# Design review of a nanobody against a Massilia eurypsychrophila translational machinery protein

The target was a translational machinery protein from Massilia eurypsychrophila, or possibly one domain of it.

Target sequence: MSFNNAVVWIDHTKAQVIHFNADAADSESMKTHSTHPHPHQRHGDTHANEDDNTRFFDDIAAALTDAQQILVVGPAQEKTVFVSHLTATMPALAEKIKAVETVDHPSNGELLAHARKYFVSAGGLR

Starting nanobody, numbered sequentially along the chain: QVQLVESGGGLVQAGGSLRLSCAASGFTSPIIVMAWYRQAPGKEREWVAAIVILDGITKYADSVKGRFTISRDNAKNTVYLQMNSLKPEDTAVYYCYVLSGPRYWGQGTQVTVSA

Computed backbone of the complex, before any changes:
């Protein structure tokens, strides 16, 4: 049984992915591979941090590959950077993103309830 | 009401240039990503270029990298696609795409590149 809907919550250190339908859900977590704090802009240093972010975003993308509808959420800029990355590298998957919303540090139960409510309102929860 | 109005398409010879525009209006949520997609007859729609509005990060499909430039005019809420060194394989309907909470698609503008 596959789940048609997914929500991903992303911040600078981790992501929470929930696959769900009206009846059931399955969740998984991913953490950044970086051993350093998330860098704010340093002159000339983008290549090393880009590689760590790419692995993190690719792990999230792999978790989302089978979803037919995706909601992307998070508290800060990582959700927009992830959407940009996915748009550039996996445009067919990026087209399944239905919305990007600001959501601050929910519990798993809060995240699932929010995502179910979103897709009910959008006419697509199965 | 959200509106996306595309312009700038047309017929051009190979090696020529065109500049596409997409004027966006009626948004009540901040725009997050603006992008261009294209669809040639009988093919699936494909991504061309994107700009993340908050950071100005731009990304391009490999097939257009170095030839196309996406840019934005914040004052007019307009995104542009400068297309240089056009090839016949660039012939397609080009669609404006906006992600602003919901996602939105334009009606499309035809670009035809003759040999």
């Amino acid at each position: 049984m596959s789940f048609n809907n997914a929500v991903v919550w992303i911040d600078h250190t981790k992501a929470q992915v929930i696959h769900f339908n009206a009846d059931a859900a399955d969740s998984e977590s991913m953490k950044t591979h970086s051993t350093h704090p998330h860098p704010h802009q340093r002159h000339g240093d983008t290549h090393a941090n880009e590689d760590d972010n790419t692995r993190f975003f690719d792990d999230i993308a792999a978790a989302l590959t089978d979803a037919q509808q995706i909601l992307v959420v998070g508290p800060a800029q990582e959700k927009t950077v992830f959407v940009s990355h996915l748009t550039a590298t996996m445009p067919a998957l990026a087209e399944k993103i239905k919305a990007v919303e600001t959501v601050d540090h929910p519990s798993n139960g809060e995240l699932l309830a929010h995502a179910r409510k979103y897709f009910v309102s959008a006419g697509g929860l199965r | 009401q959200v509106q996306l109005v595309e312009s700038g398409g047309g017929l051009v010879q190979a090696g020529g240039s065109l500049r596409l525009s997409c004027a966006a209006s009626g948004f009540t949520s901040p725009i997050i990503v603006m992008a261009w997609y294209r669809q040639a007859p009988g093919k699936e729609r494909e991504w061309v270029a994107a700009i993340v509005i908050l950071d100005g990060i731009t990304k391009y499909a490999d097939s257009v990298k170095g030839r196309f430039t996406i840019s934005r005019d914040n004052a007019k809420n307009t995104v542009y696609l400068q297309m240089n060194s056009l090839k016949p394989e660039d012939t397609a309907v080009y669609y404006c795409y906006v992600l602003s909470g919901p996602r939105y698609w334009g009606q499309g503008t035809q670009v035809t590149v003759s040999a």

All structures and binding effects described here were computed, and none was tested experimentally.

1. The first round made the replacement I32V in CDR1, where the binder's Ile32 rested against target Thr80 and Val100. Predicted binding was reduced, and the starting design remained the current lead. The variant could not be placed reliably on the target, so its contacts were unknown. Removing a methyl group may have loosened the packing in this version of the interface.

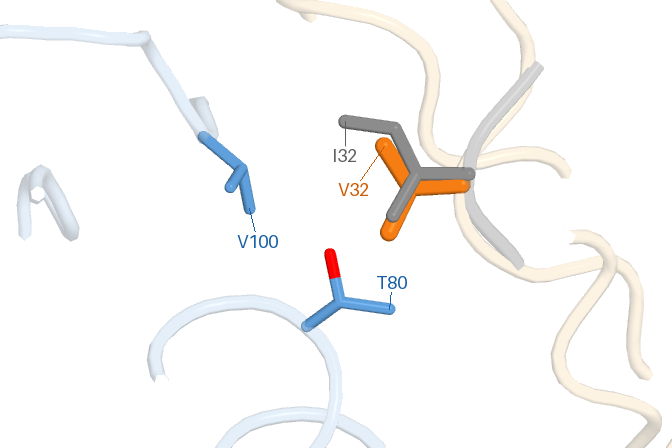
The I32V replacement near target Thr80 and Val100, with the old side chain in gray, the new one in orange and target residues in blue. These views use one predicted model apiece and draw its polar contacts as dashes; the description keeps to bonds found in a majority of the models.

2. D55W replaced a CDR2 aspartate that had no consistent contact with the target. It was predicted to be very helpful, and the variant became the current lead. Trp55 lay against target Val81, Ser84 and His85, while binder Leu54 gained contact with Val81 and binder Arg103 formed a backbone hydrogen bond with target Lys98. The broad indole ring probably covered helical surface that the short, charged aspartate had left unused.

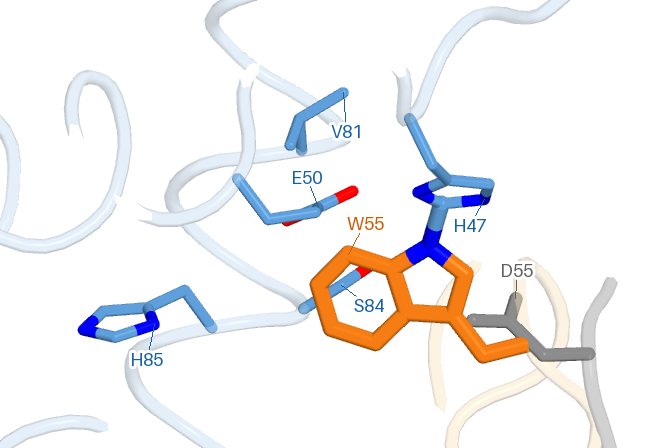
D55W near target Val81, Ser84 and His85, with the old binder laid onto the new pose.

3. W55Y/P102T changed both the tryptophan covering target Val81, Ser84 and His85 and a CDR3 proline that only grazed target Lys98 and Ala99. The pair was predicted to be harmful and was dropped. Thr102 made a hydrogen bond to the Lys98 backbone, but Tyr55 kept only the Ser84 contact. The smaller ring's poorer coverage was a plausible cause, although neither replacement was tried alone.

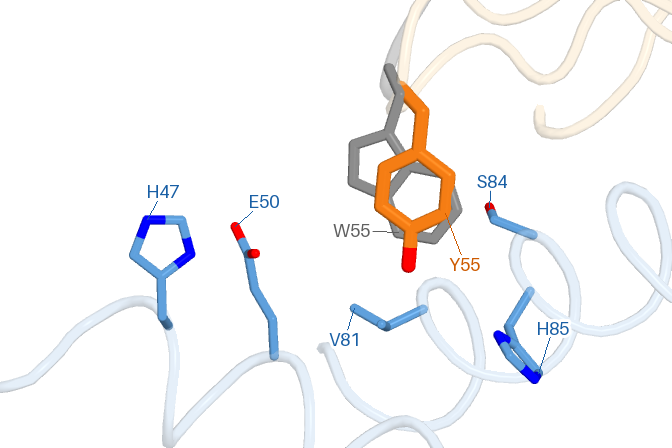
W55Y beside target Val81, Ser84 and His85.

4. R103Q altered a CDR3 arginine that hydrogen-bonded to the backbone at target Glu95 and Lys98 and lay against Lys98, close to its positive charge. Predicted binding improved, and the replacement joined D55W in the current lead. Gln103 still touched Lys98, though without those hydrogen bonds. Relief of the repulsion between like charges apparently outweighed their loss.

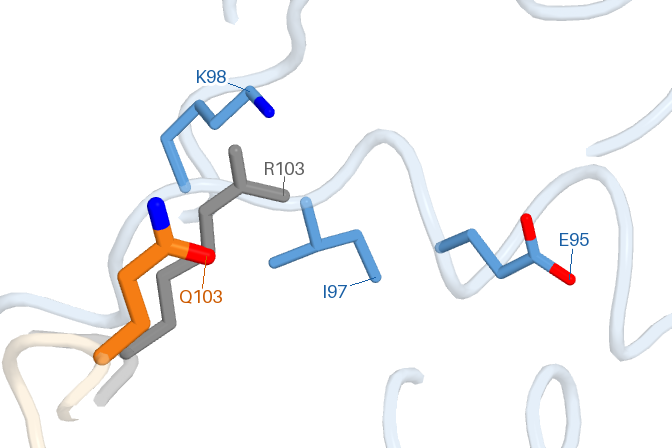
R103Q with target Glu95, Ile97 and Lys98.

5. G101N added a side chain to CDR3 at Gly101, whose backbone was hydrogen-bonded to that of Val100 in a target strand. Predicted binding fell sharply, so the glycine stayed. Asn101 touched target Glu101, but the backbone bond was gone. New contacts from binder Leu99 and Gln103 around target Ile97 did not compensate, which suggested that glycine fitted the strand better in this pose.

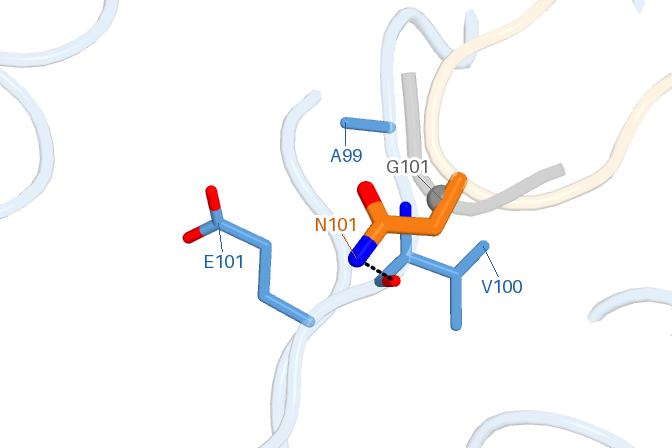
G101N alongside target Ala99, Val100 and Glu101.

6. L54Q/I57D made two CDR2 positions polar: Leu54, which lay against target Val81 and Ser84, and Ile57, which had no lasting target contact. This was predicted to be very harmful and was not kept. Gln54 merely brushed target Gln77 and Thr80, and Asp57 found no partner. Binder Val52 lost target Ala88 and binder Trp55 lost target His85, although polar contacts formed elsewhere. Disrupted packing between CDR2 and the helix was the likely cost.

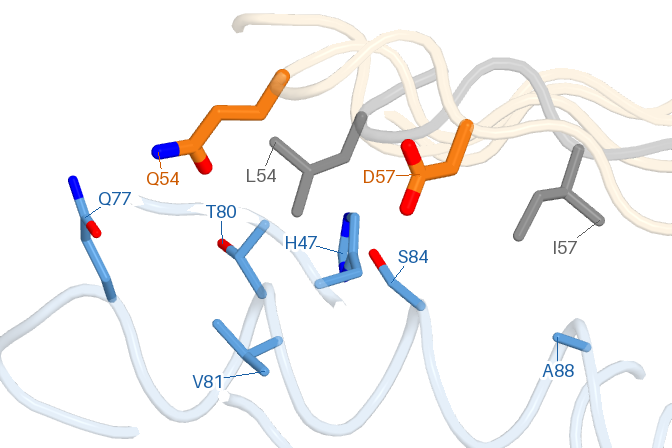
L54Q/I57D with target Gln77, Thr80, Val81, Ser84 and Ala88.

7. G101A placed a methyl group on the CDR3 glycine that paired with the backbone of target Val100. Predicted binding was greatly reduced, and the current lead stood. Ala101 preserved the backbone bond, but binder Val52, Leu54 and Lys59 lost contacts at target Ser84 or Ala88, while contacts with target Glu95 increased. Even a small side chain here may have altered the loop enough to unsettle CDR2.

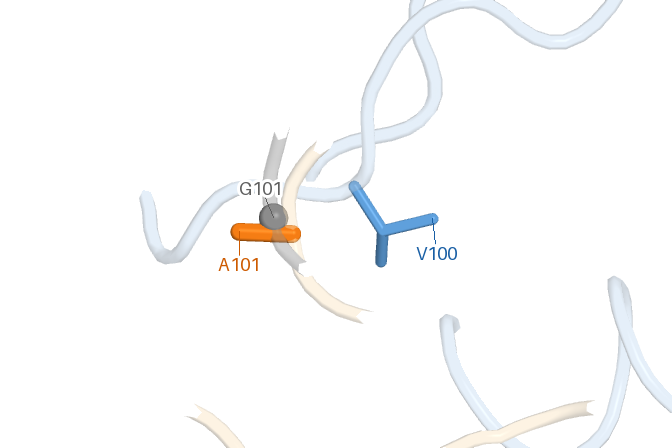
G101A next to target Val100.

8. L99I moved the branch point of a CDR3 side chain that touched target Val100. The replacement was predicted to be harmful and was set aside. Ile99 touched target Ile97 as well as Val100, and binder Gln103 gained a backbone hydrogen bond with target Lys98. These added contacts did not explain the decline.

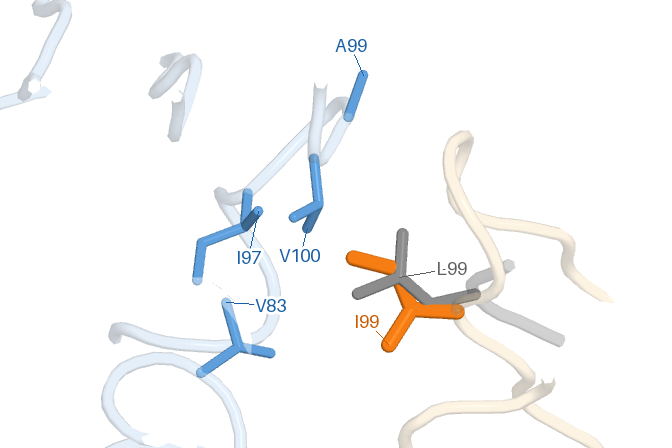
L99I among target Val83, Ile97, Ala99 and Val100.

9. L54Q on its own replaced the CDR2 leucine lying against target Val81 and Ser84. Predicted binding dropped steeply, and the leucine was retained. Gln54 only skimmed target Thr80, and binder Val52 and Trp55 lost the same contacts as in round 6. The predicted damage therefore did not require I57D. In this pose, the nonpolar leucine seemed to help seat its neighbors on the helix.

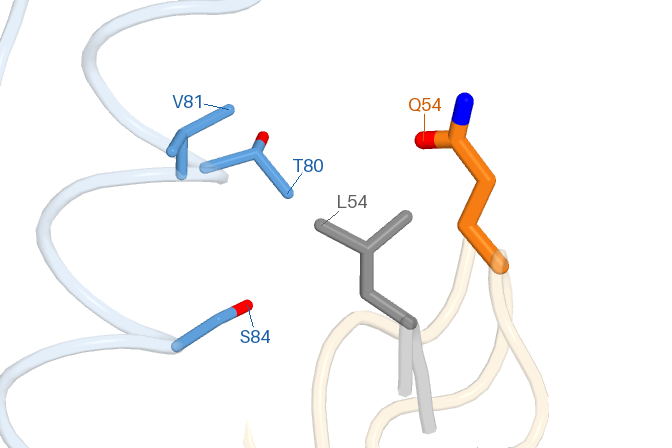
L54Q near target Thr80, Val81 and Ser84.

10. L54R/L99V put a charge in place of the CDR2 leucine on target Val81 and Ser84, and shortened the CDR3 leucine on target Val100. Together they were predicted to be very harmful, and both were discarded. No dependable binding pose emerged. Nonpolar packing may have suffered at both sites, but the two effects could not be separated.

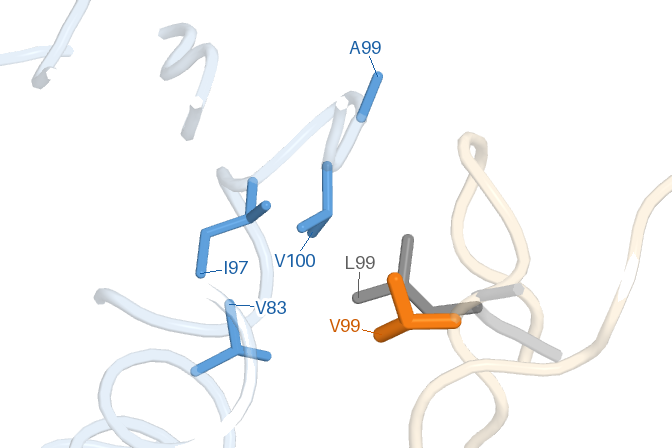
L99V with target Val83, Ile97, Ala99 and Val100.

11. I32Y introduced an aromatic ring into CDR1, where Ile32 of the current lead touched target Thr80, Val83 and Val100. A large reduction in predicted binding followed, so Ile32 stayed. Tyr32 held Thr80 and Val100 but lost Val83, while binder Leu99 picked up target Ile97. The space between the target's helix and strand probably suited a compact aliphatic group better than a long, flat ring.

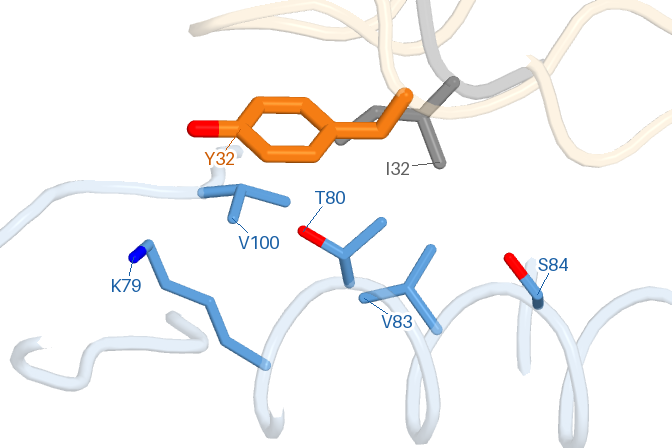
I32Y beside target Thr80, Val83 and Val100.

12. Q103K exchanged the CDR3 glutamine resting against target Lys98 for a lysine. It was predicted to be strongly harmful and went no further. Lys103 hydrogen-bonded to the backbone of target Glu95 but brought its charge close to Lys98, and binder Val52 lost target Ala88. Taken with round 4, this pointed to charge repulsion, since both arginine and lysine fared worse than neutral glutamine.

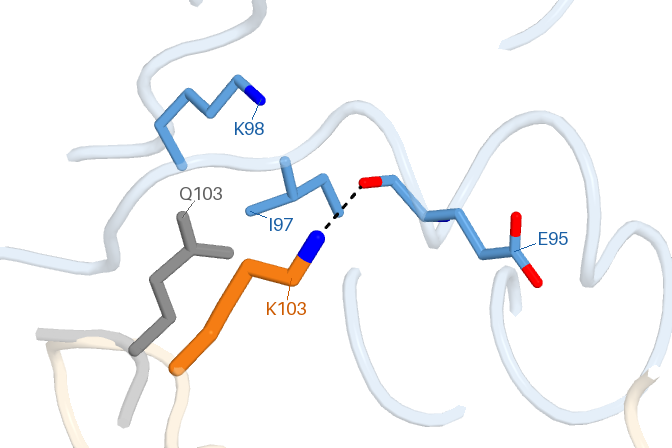
Q103K with target Glu95, Ile97 and Lys98.

13. A50H/L54Q/I57D/G101N changed CDR2 and CDR3 together. Binder Ala50 had only grazed target Thr87, Leu54 lay on target Val81 and Ser84, Ile57 had no stable contact, and Gly101 paired with the target's Val100 backbone. Predicted binding improved, and all four replacements entered the current lead. The pose shifted, with His50 hydrogen-bonding to target Ser84 and fitting against Ser84, Thr87 and Ala88. Asn101 touched target Ala99 and hydrogen-bonded to Glu101 and Tyr118, whereas Gln54 and Asp57 made little or no contact. In the framework, Arg45 gained a salt bridge to target Glu95 and Trp47 gained packing on Thr87 and Ala88, while binder Ile32, Val33 and Val52 gave up helix contacts. The other three replacements had appeared in variants with large predicted losses, so His50 may have favored a pose that accommodated them, but it was never tried alone.

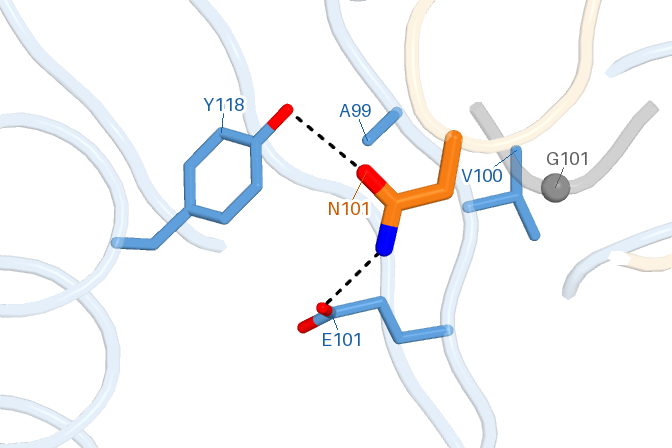
G101N with target Ala99, Val100, Glu101 and Tyr118.

14. I32V/L99I altered binder Ile32, which touched target Thr80 and Val100, and Leu99, which by then touched target Val83, Ile97 and Val100. The pair was predicted to be about harmless but offered no gain, and the current lead was kept. Val32 held both its contacts, while Ile99 retained only Val83. Binder Tyr37 and Tyr97 gained contacts with target Pro91 and Ala94, respectively, and binder Gln103 lost a hydrogen bond to target Ile97. Each replacement alone had reduced predicted binding earlier, so their effects seemed to depend on the pose or on each other.

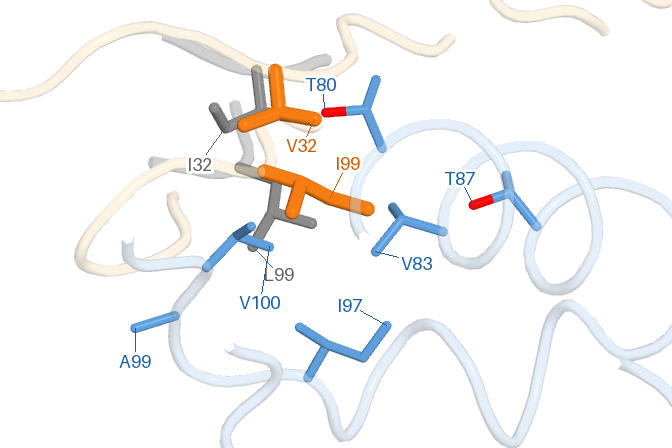
I32V/L99I among target Thr80, Val83, Ile97 and Val100.

15. I31R/P102E placed charges at CDR1 Ile31, which had no persistent target contact, and CDR3 Pro102, which lightly brushed target Lys98, Ala99 and Tyr118. The combination was predicted to be helpful and became the current lead. Neither new residue engaged the target more than its predecessor. Other contacts rearranged: binder Lys59 reached target Ser84, Leu99 traded target Val83 for Ala99, and the Asn101 backbone bonded to target Tyr118. Glu102 might have complemented the nearby charge of Lys98, but no salt bridge appeared, and the contacts gave no clear explanation.

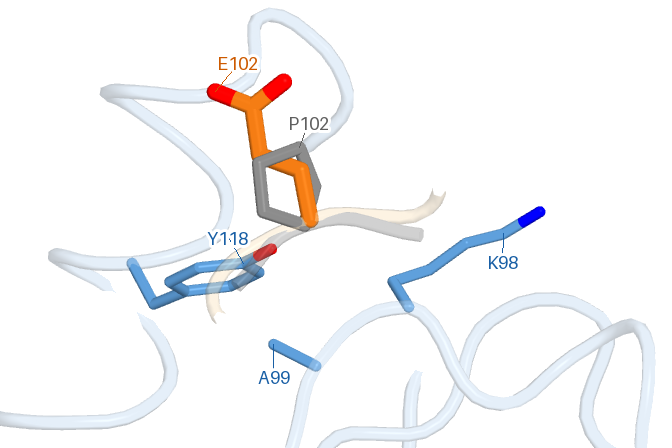
P102E near target Lys98, Ala99 and Tyr118.

16. W55S/L99Y/N101Y/E102Y removed a ring from CDR2 and added three to CDR3. Binder Trp55 had covered target Gln77, Thr80 and Val81, and Leu99 had touched target Ile97, Ala99 and Val100. Binder Asn101 had bonded to target Tyr118, while Glu102 skimmed Lys98, Ala99 and Tyr118. Predicted binding was severely reduced, and the current lead stood. The variant had no trustworthy pose. Lost helix coverage and crowding along the strand were both plausible, but neither was isolated.

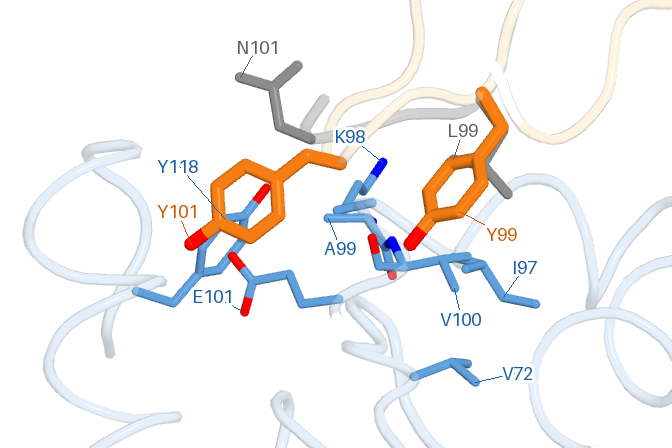
L99Y/N101Y near target Ile97, Val100, Glu101 and Tyr118, with the variant laid onto the earlier design's pose.

The best design overall came from round 15 and carried I31R/A50H/L54Q/D55W/I57D/G101N/P102E/R103Q. Its predicted binding was greatly improved over the start, and its interface was modeled with confidence.

Final sequence: QVQLVESGGGLVQAGGSLRLSCAASGFTSPRIVMAWYRQAPGKEREWVAHIVIQWGDTKYADSVKGRFTISRDNAKNTVYLQMNSLKPEDTAVYYCYVLSNEQYWGQGTQVTVSA

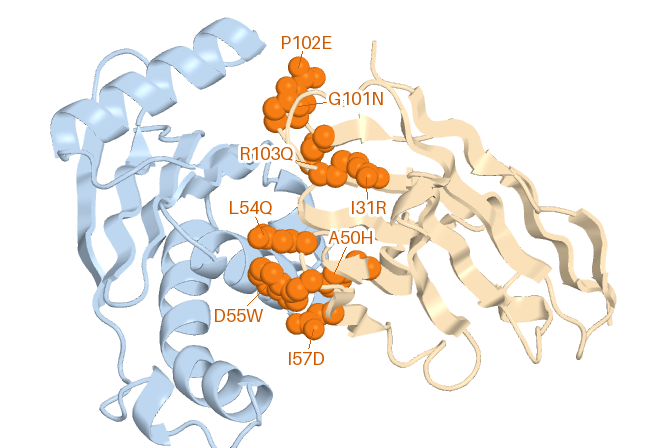
The whole final complex, with the target in pale blue, the binder in pale orange and side chains that differ from the start as orange spheres.

The predictions favored a binder that covered both the target's helical face from Gln77 to Ala88 and the stretch from Glu95 to Val100. On the helix, the clearest preference was for a large aromatic, tryptophan, at binder position 55. In the final pose, His50 added a hydrogen bond to target Ser84, with binder Trp47 and Lys59 packing alongside. Aliphatic side chains at positions 32 and 99, most safely isoleucine and leucine, suited the patch around target Val100. Position 103 favored neutral, polar glutamine beside target Lys98. Binder Ser100 and Asn101 used their backbones to bond to target Val100 and Tyr118, and framework Tyr37 and Arg45, never varied, engaged target Glu95.

The predictions argued against a positive charge at binder position 103, tyrosine at 32 and, less directly, smaller residues at 55. Other preferences depended on the pose: Leu54 and Gly101 were strongly favored in the earlier one, and polar residues there were accepted only in the combination that included His50. Those replacements were therefore best treated as a set.